Target, desulfoferrodoxin from Bacteria: MEKVVFYRCIHCGNIVEMVNSSGVNVVCCGENMTALVPNTTDASTEKHVPVVEVKDGTVSVKVGSAEHPMTEEHYIQWICLVTDKGVYRRNLKPLSKPEVQFALKDEKPLEVYAYCNLHGLWKADC
Starting nanobody, with both chains numbered sequentially: QVQLQESGGGLVQAGGSLRLSCAASGRTSSKYHMGWFRQAPGKEREFVAAIEPIEGDTYDADSVKGRFAISRDNAKNTVYLQMNSLKPEDTAVYYCAAYAQGGVSRSESGVGYWGQGTQVTVSS

Backbone model:
Amino acid sequence: MEKVVFYRCIHCGNIVEMVNSSGVNVVCCGENMTALVPNTTDASTEKHVPVVEVKDGTVSVKVGSAEHPMTEEHYIQWICLVTDKGVYRRNLKPLSKPEVQFALKDEKPLEVYAYCNLHGLWKADC
Amino acid sequence: QVQLQESGGGLVQAGGSLRLSCAASGRTSSKYHMGWFRQAPGKEREFVAAIEPIEGDTYDADSVKGRFAISRDNAKNTVYLQMNSLKPEDTAVYYCAAYAQGGVSRSESGVGYWGQGTQVTVSS
């Protein structure tokens, strides 16, 4: 599985995933985007680190062991599952639960990312 | 690039107060996660306080809790550090910081941009 890297623009908040890297920096709003390093911001780990359960090919994710807020101003924007064969992203909306399920066939789940609009990128291994 | 300009540093007597300002320039800078760090002579730079955008939640180092208050005026793209009950050990260069990771951090490794720093000297 290829290494997954997300980049963010400090100015506008654009987030991109580098699908293929040429070694050239991605520019947004006039300067290089910042590679996101998961689990490095100061916020509650129990509300941000994804909790992952794998059963019968279903990967169930909730964020986190204590439920994260899902208000219009503060929410988990998306959850991303990385497997040995692919990368799958589920977008979340405010006022929904910070939970998602992925159904896999002949794939091994490796890691899960969650992005909080106020507290950055968070990761758990499967 | 984000440009950060600190002001308001100076000499103050122990027990006194001082208010630092950090003007941020750039596009929609009101969305930045902002903070203050300080570096005393011969010591490593340390976290002082940080503020989130939007709802404005704040984080303070234990050494300044109850004495310093960070705040933000989004209309002016300016972050403030109100410093009360100052002690000689608060003497340091104070740096404004903007975080690039989409969240605040007590570690300076999460800082994307630094100001030039402003000297605060607290005399006994």
Nothing here comes from a lab measurement: the structures are computed, and each effect is called from how well a structure prediction model scores the interface.

Does R27Y + Y59I + Y99F disrupt the nanobody's association with the target?

Result: No, association is predicted to improve, and all three substitutions carry forward. In CDR1, R27 packs against target C29, while Y27 packs against target H11. I59 in CDR2 and F99 in CDR3 make only marginal contacts, as the tyrosines did before them. An aromatic ring plausibly suits H11 better than a charged arginine, but the three changes arrive together, so the credit can't be assigned.

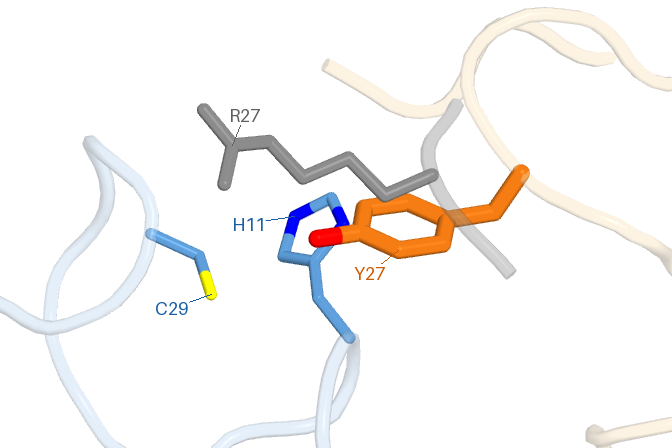
R27Y in close-up, with the old side chain in gray, the new one in orange and target residues H11 and C29 in blue. The close-ups each come from a single predicted structure, whose polar contacts are dashed; only those that persist from model to model count as bonds in the text.

In terms of binding, is Y27R + I59Y an improvement or a regression over the template?

Result: A predicted regression, so Y27 and I59 stay. R27 has only slight contact with target H11 and C29, where Y27 packed on H11. Y59 does gain packing on target D42, and hydrogen bonds return from Q1's backbone to E31 and from Y32 to H11. Those gains don't make up the difference, which fits a preference for the aromatic ring at 27, though the pair isn't separated.

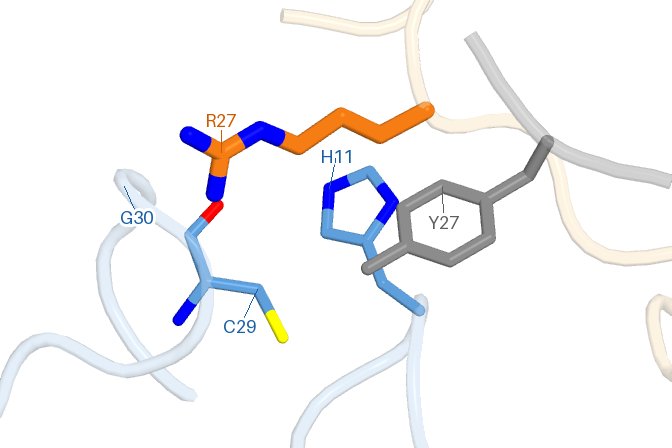
Y27R in close-up, with target residues H11, C29 and G30.

What's the binding outcome of Y27R + Q101G?

Result: A large predicted reduction; the template is unchanged. In the template, the CDR3 residue Q101 uses its side chain to hydrogen-bond the backbone of target A35 and V37, and it packs on L36. Glycine has no side chain to do either. The model can't place this variant with confidence, so its new contacts are unknown. Y27R also contributes an unknown share, but it came with a smaller loss in the previous variant, so Q101G is a likely source of much of the damage.

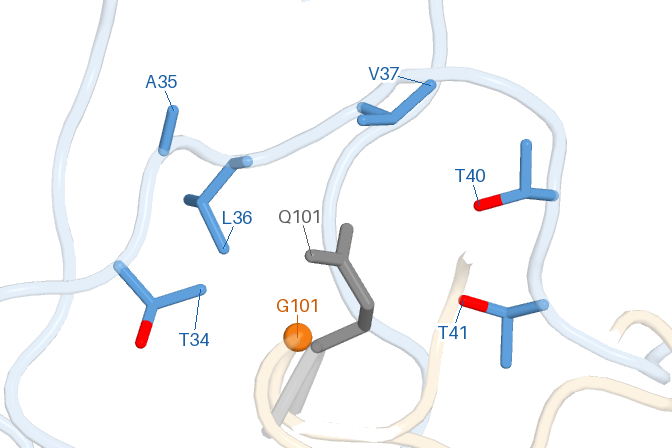
Q101G in close-up, with target residues T34, A35, L36, V37, T40 and T41.

Would you expect A100S + G103M + Y113I to help this nanobody engage the target?

Result: No, it is predicted to hinder engagement severely, and none of the three is kept. All sit in CDR3. A100 packs on target T34, G103 lies lightly against T41, L118 and H119, and Y113 packs on I10, H11 and E31 while hydrogen-bonding H11 and E31. Isoleucine can't form those side-chain hydrogen bonds and has no ring, and methionine is far bulkier than glycine. Either could hurt, but the variant doesn't say which does.

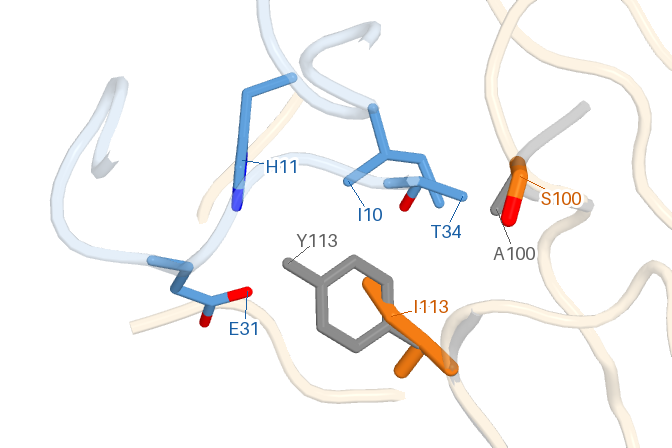
A100S and Y113I laid onto the earlier design's pose, with target residues I10, H11, E31 and T34.

Is Y27R + Y32F + H33A an improvement over the template for binding the target?

Result: No, it's a big step backward by prediction, and the template stands. These are all CDR1 positions. Y27 packs on target H11, Y32 packs on I10 and H11, and H33 packs on L118 and hydrogen-bonds its backbone. Alanine at 33 removes the group that makes that hydrogen bond, a plausible cause of trouble. Y32F is a milder change that keeps the ring. With three substitutions and no reliable placement, the blame stays shared.

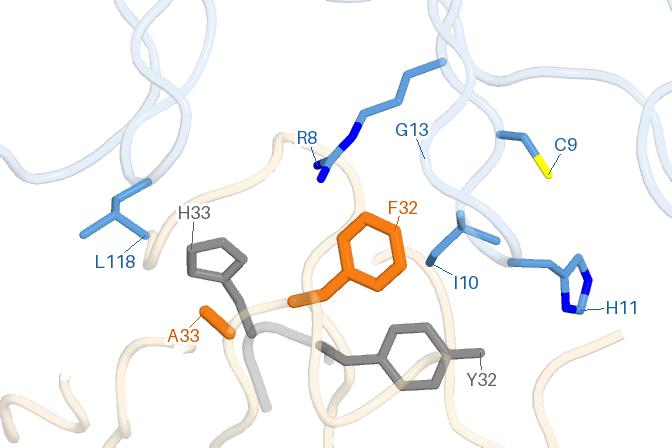
Y32F and H33A in close-up, with target residues R8, C9, I10, H11, G13 and L118.

Statement: G103E + G112H would impair recognition of the target. True?

Result: True, recognition is predicted to be strongly impaired, and both glycines remain. G103 sits close to target T41, L118 and H119 without substantial packing, and G112 just reaches I10. Both substitutions put a large side chain where there was none, so crowding within CDR3 or against the target is a reasonable guess. The model offers no trustworthy arrangement to confirm it.

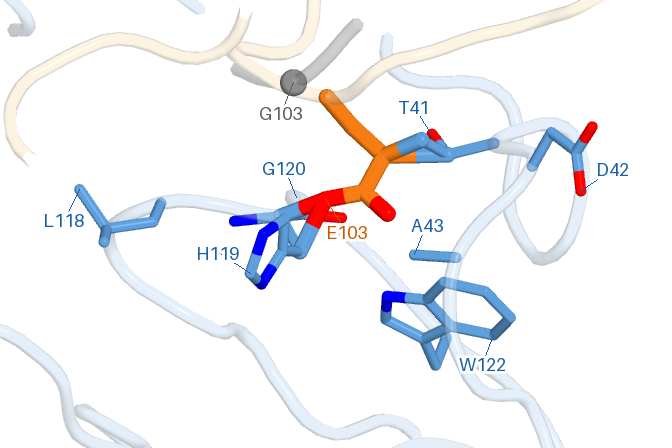
G103E in close-up, with target residues T41, D42, A43, L118, H119, G120 and W122.

Does K31S + S105N + Y113H disrupt the nanobody's association with the target?

Result: No, predicted association is essentially unaffected, so the template isn't replaced. Position 31 in CDR1 has no lasting contact with the target either way. In CDR3, N105 gains a side-chain hydrogen bond to the backbone of target T40. H113 keeps the packing on I10 and E31 and the hydrogen bond to E31, but loses its contacts with H11. Histidine is also aromatic, which may be why it is tolerated here; a small gain at 105 could equally be hiding a small loss.

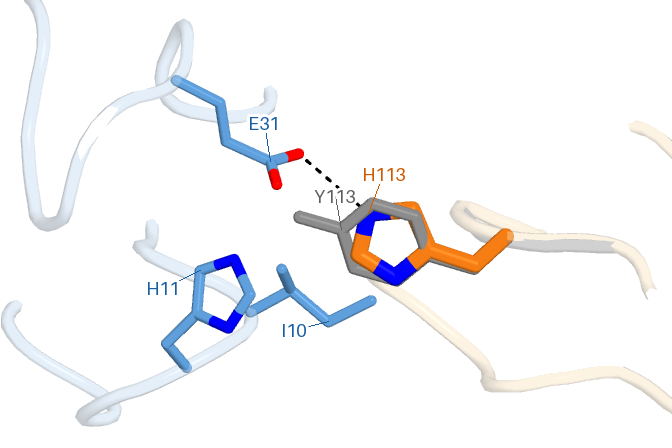
Y113H in close-up, with target residues I10, H11 and E31.

In terms of binding, is Y27T + G102H + Y113S an improvement or a regression over the template?

Result: A steep predicted regression; nothing is carried forward. Threonine and serine each replace an aromatic ring, at 27 against target H11 and at 113 against I10, H11 and E31. Between them in the interface, G102 pairs backbone to backbone with target H119 and G120, and a histidine side chain may not fit that close approach. Any of the three could be responsible, and the variant has no dependable pose to consult.

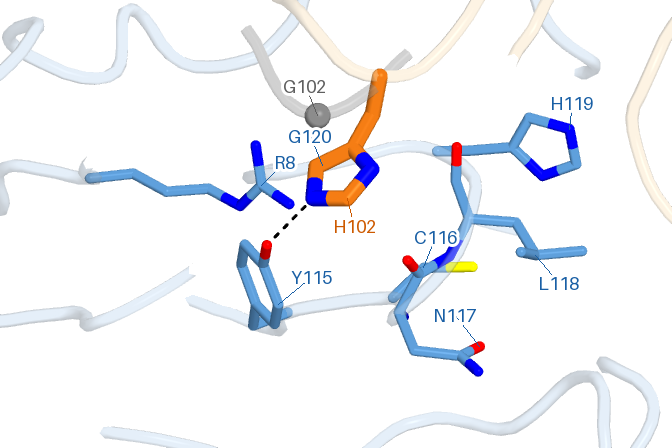
G102H in close-up, with target residues R8, Y115, C116, N117, L118, H119 and G120.

What's the binding outcome of R106Q + G112N?

Result: A large predicted reduction, so R106 and G112 stay. R106 in CDR3 packs on target D42 and forms a salt bridge with it. Q106 still packs there and hydrogen-bonds D42, but it is uncharged, so the salt bridge is gone. N112 shifts its slight contact from I10 to T34. Nearby, V2 and A100 gain backbone hydrogen bonds to E31 and R8, while V2 loses its packing on H11 and Y113 its hydrogen bond there. Losing the charge pair is a sensible suspect, though G112N isn't ruled out.

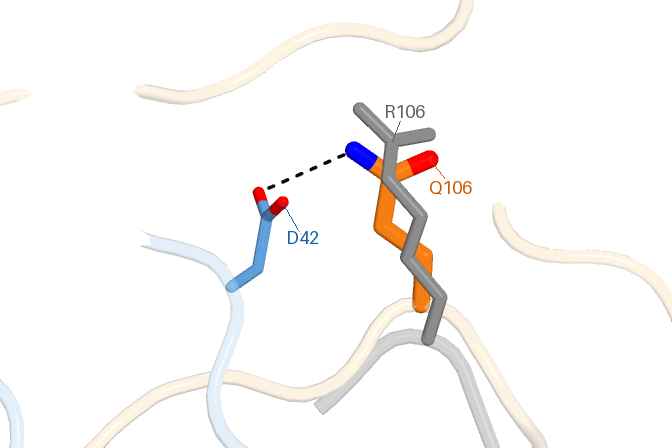
R106Q in close-up, with target residue D42.

Would you expect E55M + F99R + A100V to help this nanobody engage the target?

Result: No, it is predicted to hinder engagement badly, and the template holds. E55 in CDR2 sits near target E73, and two negative charges should repel, so a neutral methionine looks attractive on paper. F99 only grazes I10, and A100 packs on T34. Whatever E55M offers is not enough to rescue the trio. Arginine brings charge to a hydrophobic position and valine adds bulk at 100, but the contacts don't show which matters.

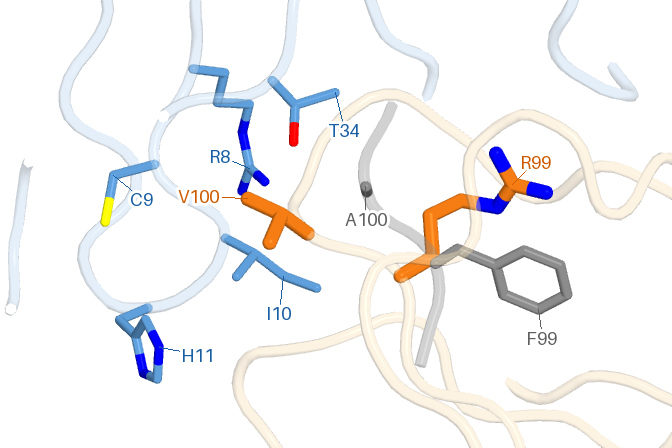
F99R and A100V laid onto the earlier design's pose, with target residues R8, C9, I10, H11 and T34.

Is Y32S + Y113F an improvement over the template for binding the target?

Result: Yes, a predicted improvement, and both substitutions join the template. S32 gives up the packing that Y32 had on target I10 and H11. F113 keeps its packing on I10, H11 and E31 but loses the hydrogen bonds to H11 and E31. Elsewhere, V104 gains packing on D42 and V2 lets go of H11. On balance the contacts don't obviously explain the gain. They do suggest that the ring at 113 matters more than its hydroxyl.

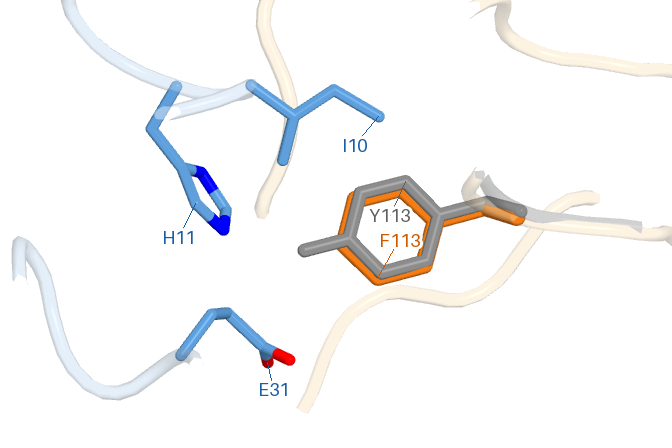
Y113F in close-up, with target residues I10, H11 and E31.

Statement: I54L + F99L would impair recognition of the target. True?

Result: True, recognition is predicted to be impaired, so I54 and F99 remain. I54 in CDR2 packs on target E73 and L118; L54 makes only light contact with those residues and N117. L99 touches I10 as faintly as F99 did, and V104 loses its packing on D42. Isoleucine and leucine are equally greasy but differently shaped, so the fit at 54 is a plausible reason, with F99L not excluded.

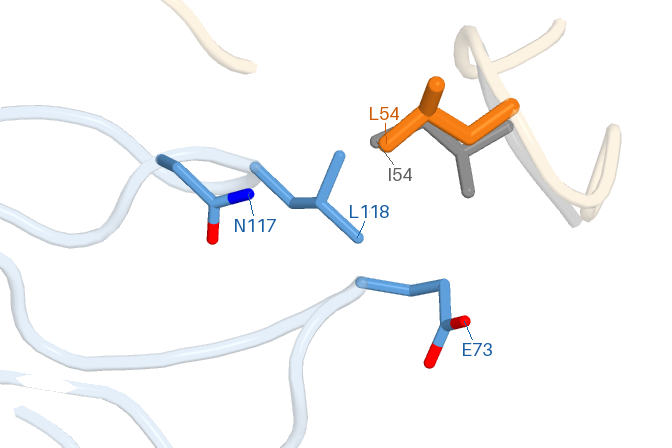
I54L in close-up, with target residues E73, N117 and L118.

Does G26S + E55Y + G103H disrupt the nanobody's association with the target?

Result: Yes, association is predicted to be heavily disrupted, and the template is kept. G26 in CDR1 brushes target H11, E55 comes near E73, and G103 lies beside T41, L118 and H119. Y55 removes a negative charge near E73, yet the variant still fails to settle into a confident pose. Histidine at 103 again adds bulk in place of glycine, as in the earlier variants with M103 and E103, which makes it a recurring suspect rather than a proven one.

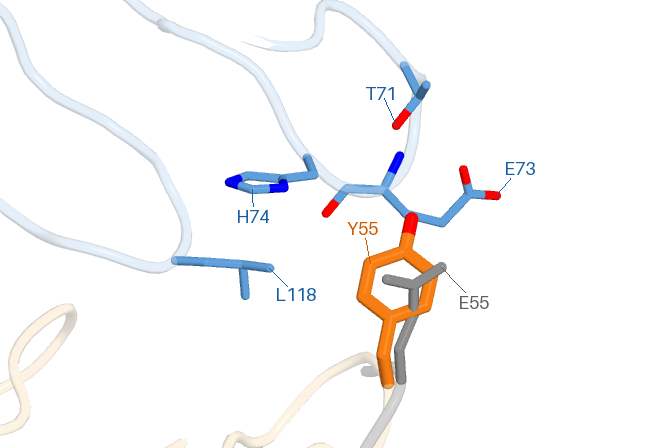
E55Y laid onto the earlier design's pose, with target residues T71, E73, H74 and L118.

In terms of binding, is E55T + F99I + R106Y an improvement or a regression over the template?

Result: A severe predicted regression, with all three substitutions dropped. R106 holds target D42 through packing and a salt bridge. Tyrosine can still pack in principle, but it can't supply the positive charge. That matches the loss seen with R106Q + G112N. E55 and F99 have only minor contacts, with E73 and I10 respectively, so R106Y is the likelier culprit, not a certain one.

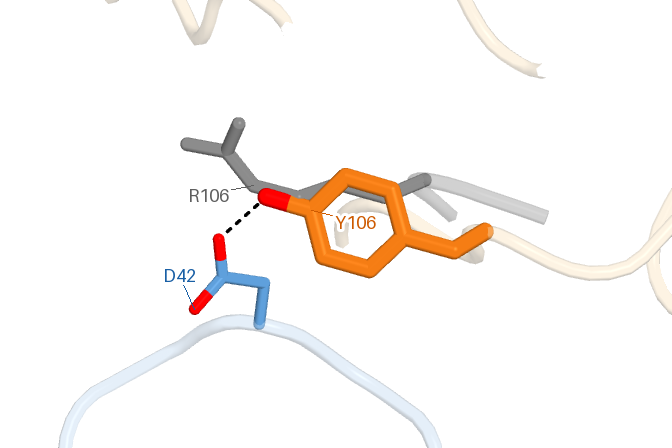
R106Y in close-up, with target residue D42.

What's the binding outcome of E55Q + G103T?

Result: A sharp predicted reduction; E55 and G103 stay. Glutamine is nearly the same size as glutamate and simply drops the charge near target E73, so it should be a gentle change. G103T adds a branched side chain beside T41, L118 and H119. The crowding explanation used for larger residues at 103 would extend to threonine, but the model gives no firm pose to test it.

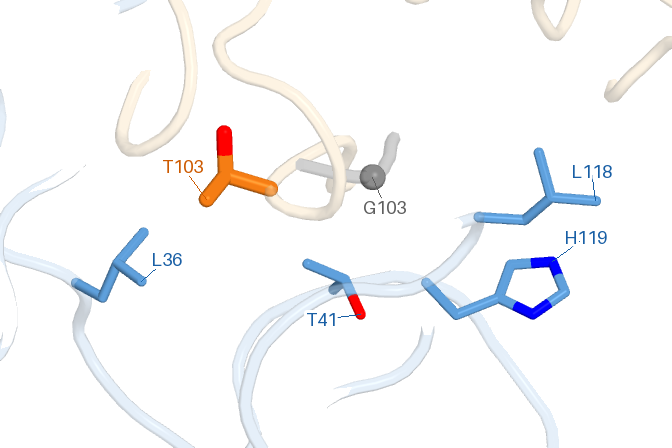
G103T laid onto the earlier design's pose, with target residues L36, T41, L118 and H119.

Would you expect Y27D + G102T + V104T to help this nanobody engage the target?

Result: No, it is predicted to hinder engagement strongly, and the template is unchanged. Y27 packs on target I10 and H11, and aspartate swaps that ring for a small charged group. G102 pairs by backbone with H119 and G120, while V104 pairs by backbone with D42 and packs on it. Threonine adds bulk at 102 and polarity at 104. Each change threatens a real contact, so their separate costs stay unknown.

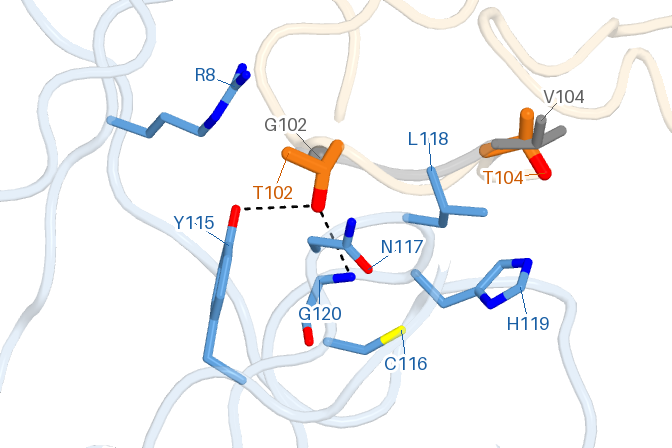
G102T and V104T in close-up, with target residues R8, Y115, C116, N117, L118, H119 and G120.

The best design overall is the template from Y32S + Y113F, which combines R27Y, Y32S, Y59I, Y99F and Y113F and is predicted to be far better than the start: QVQLQESGGGLVQAGGSLRLSCAASGYTSSKSHMGWFRQAPGKEREFVAAIEPIEGDTIDADSVKGRFAISRDNAKNTVYLQMNSLKPEDTAVYYCAAFAQGGVSRSESGVGFWGQGTQVTVSS

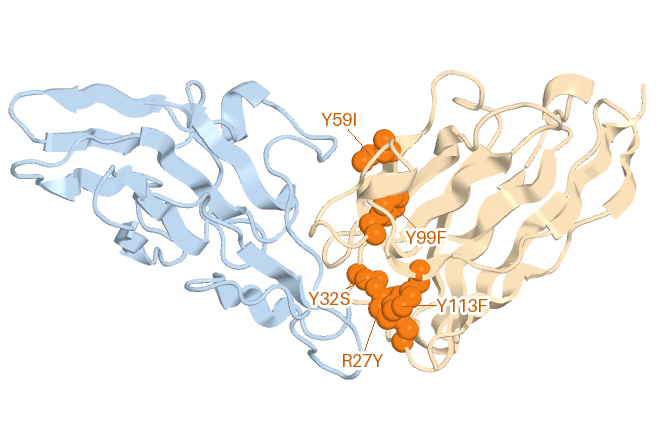
The whole complex, with the target in pale blue, the nanobody in pale orange and the side chains that differ from the start as orange spheres.

What does this target want from a binder? The predictions favor aromatic rings at 27 and 113, against target I10 and H11. At 113, phenylalanine and histidine appear in variants that hold or gain, while isoleucine and serine appear in ones that collapse. They favor a positive charge at 106 for D42, a side chain at 101 that can hydrogen-bond the backbone of A35 and V37, and isoleucine at 54 against E73 and L118. H33, with its reach to L118, also looks worth keeping.

Glycines at 102 and 103 deserve the most caution: every substitution tried there comes with a large predicted loss, though always alongside other changes. G112 shows the same pattern in two variants. E55 remains a puzzle. Removing its charge near E73 sounds helpful, but M, Y, T and Q all appear in variants that fall far, and none is tested alone. Avoid bulk at the CDR3 glycines, avoid losing the charge at 106, and try E55 substitutions singly before judging them.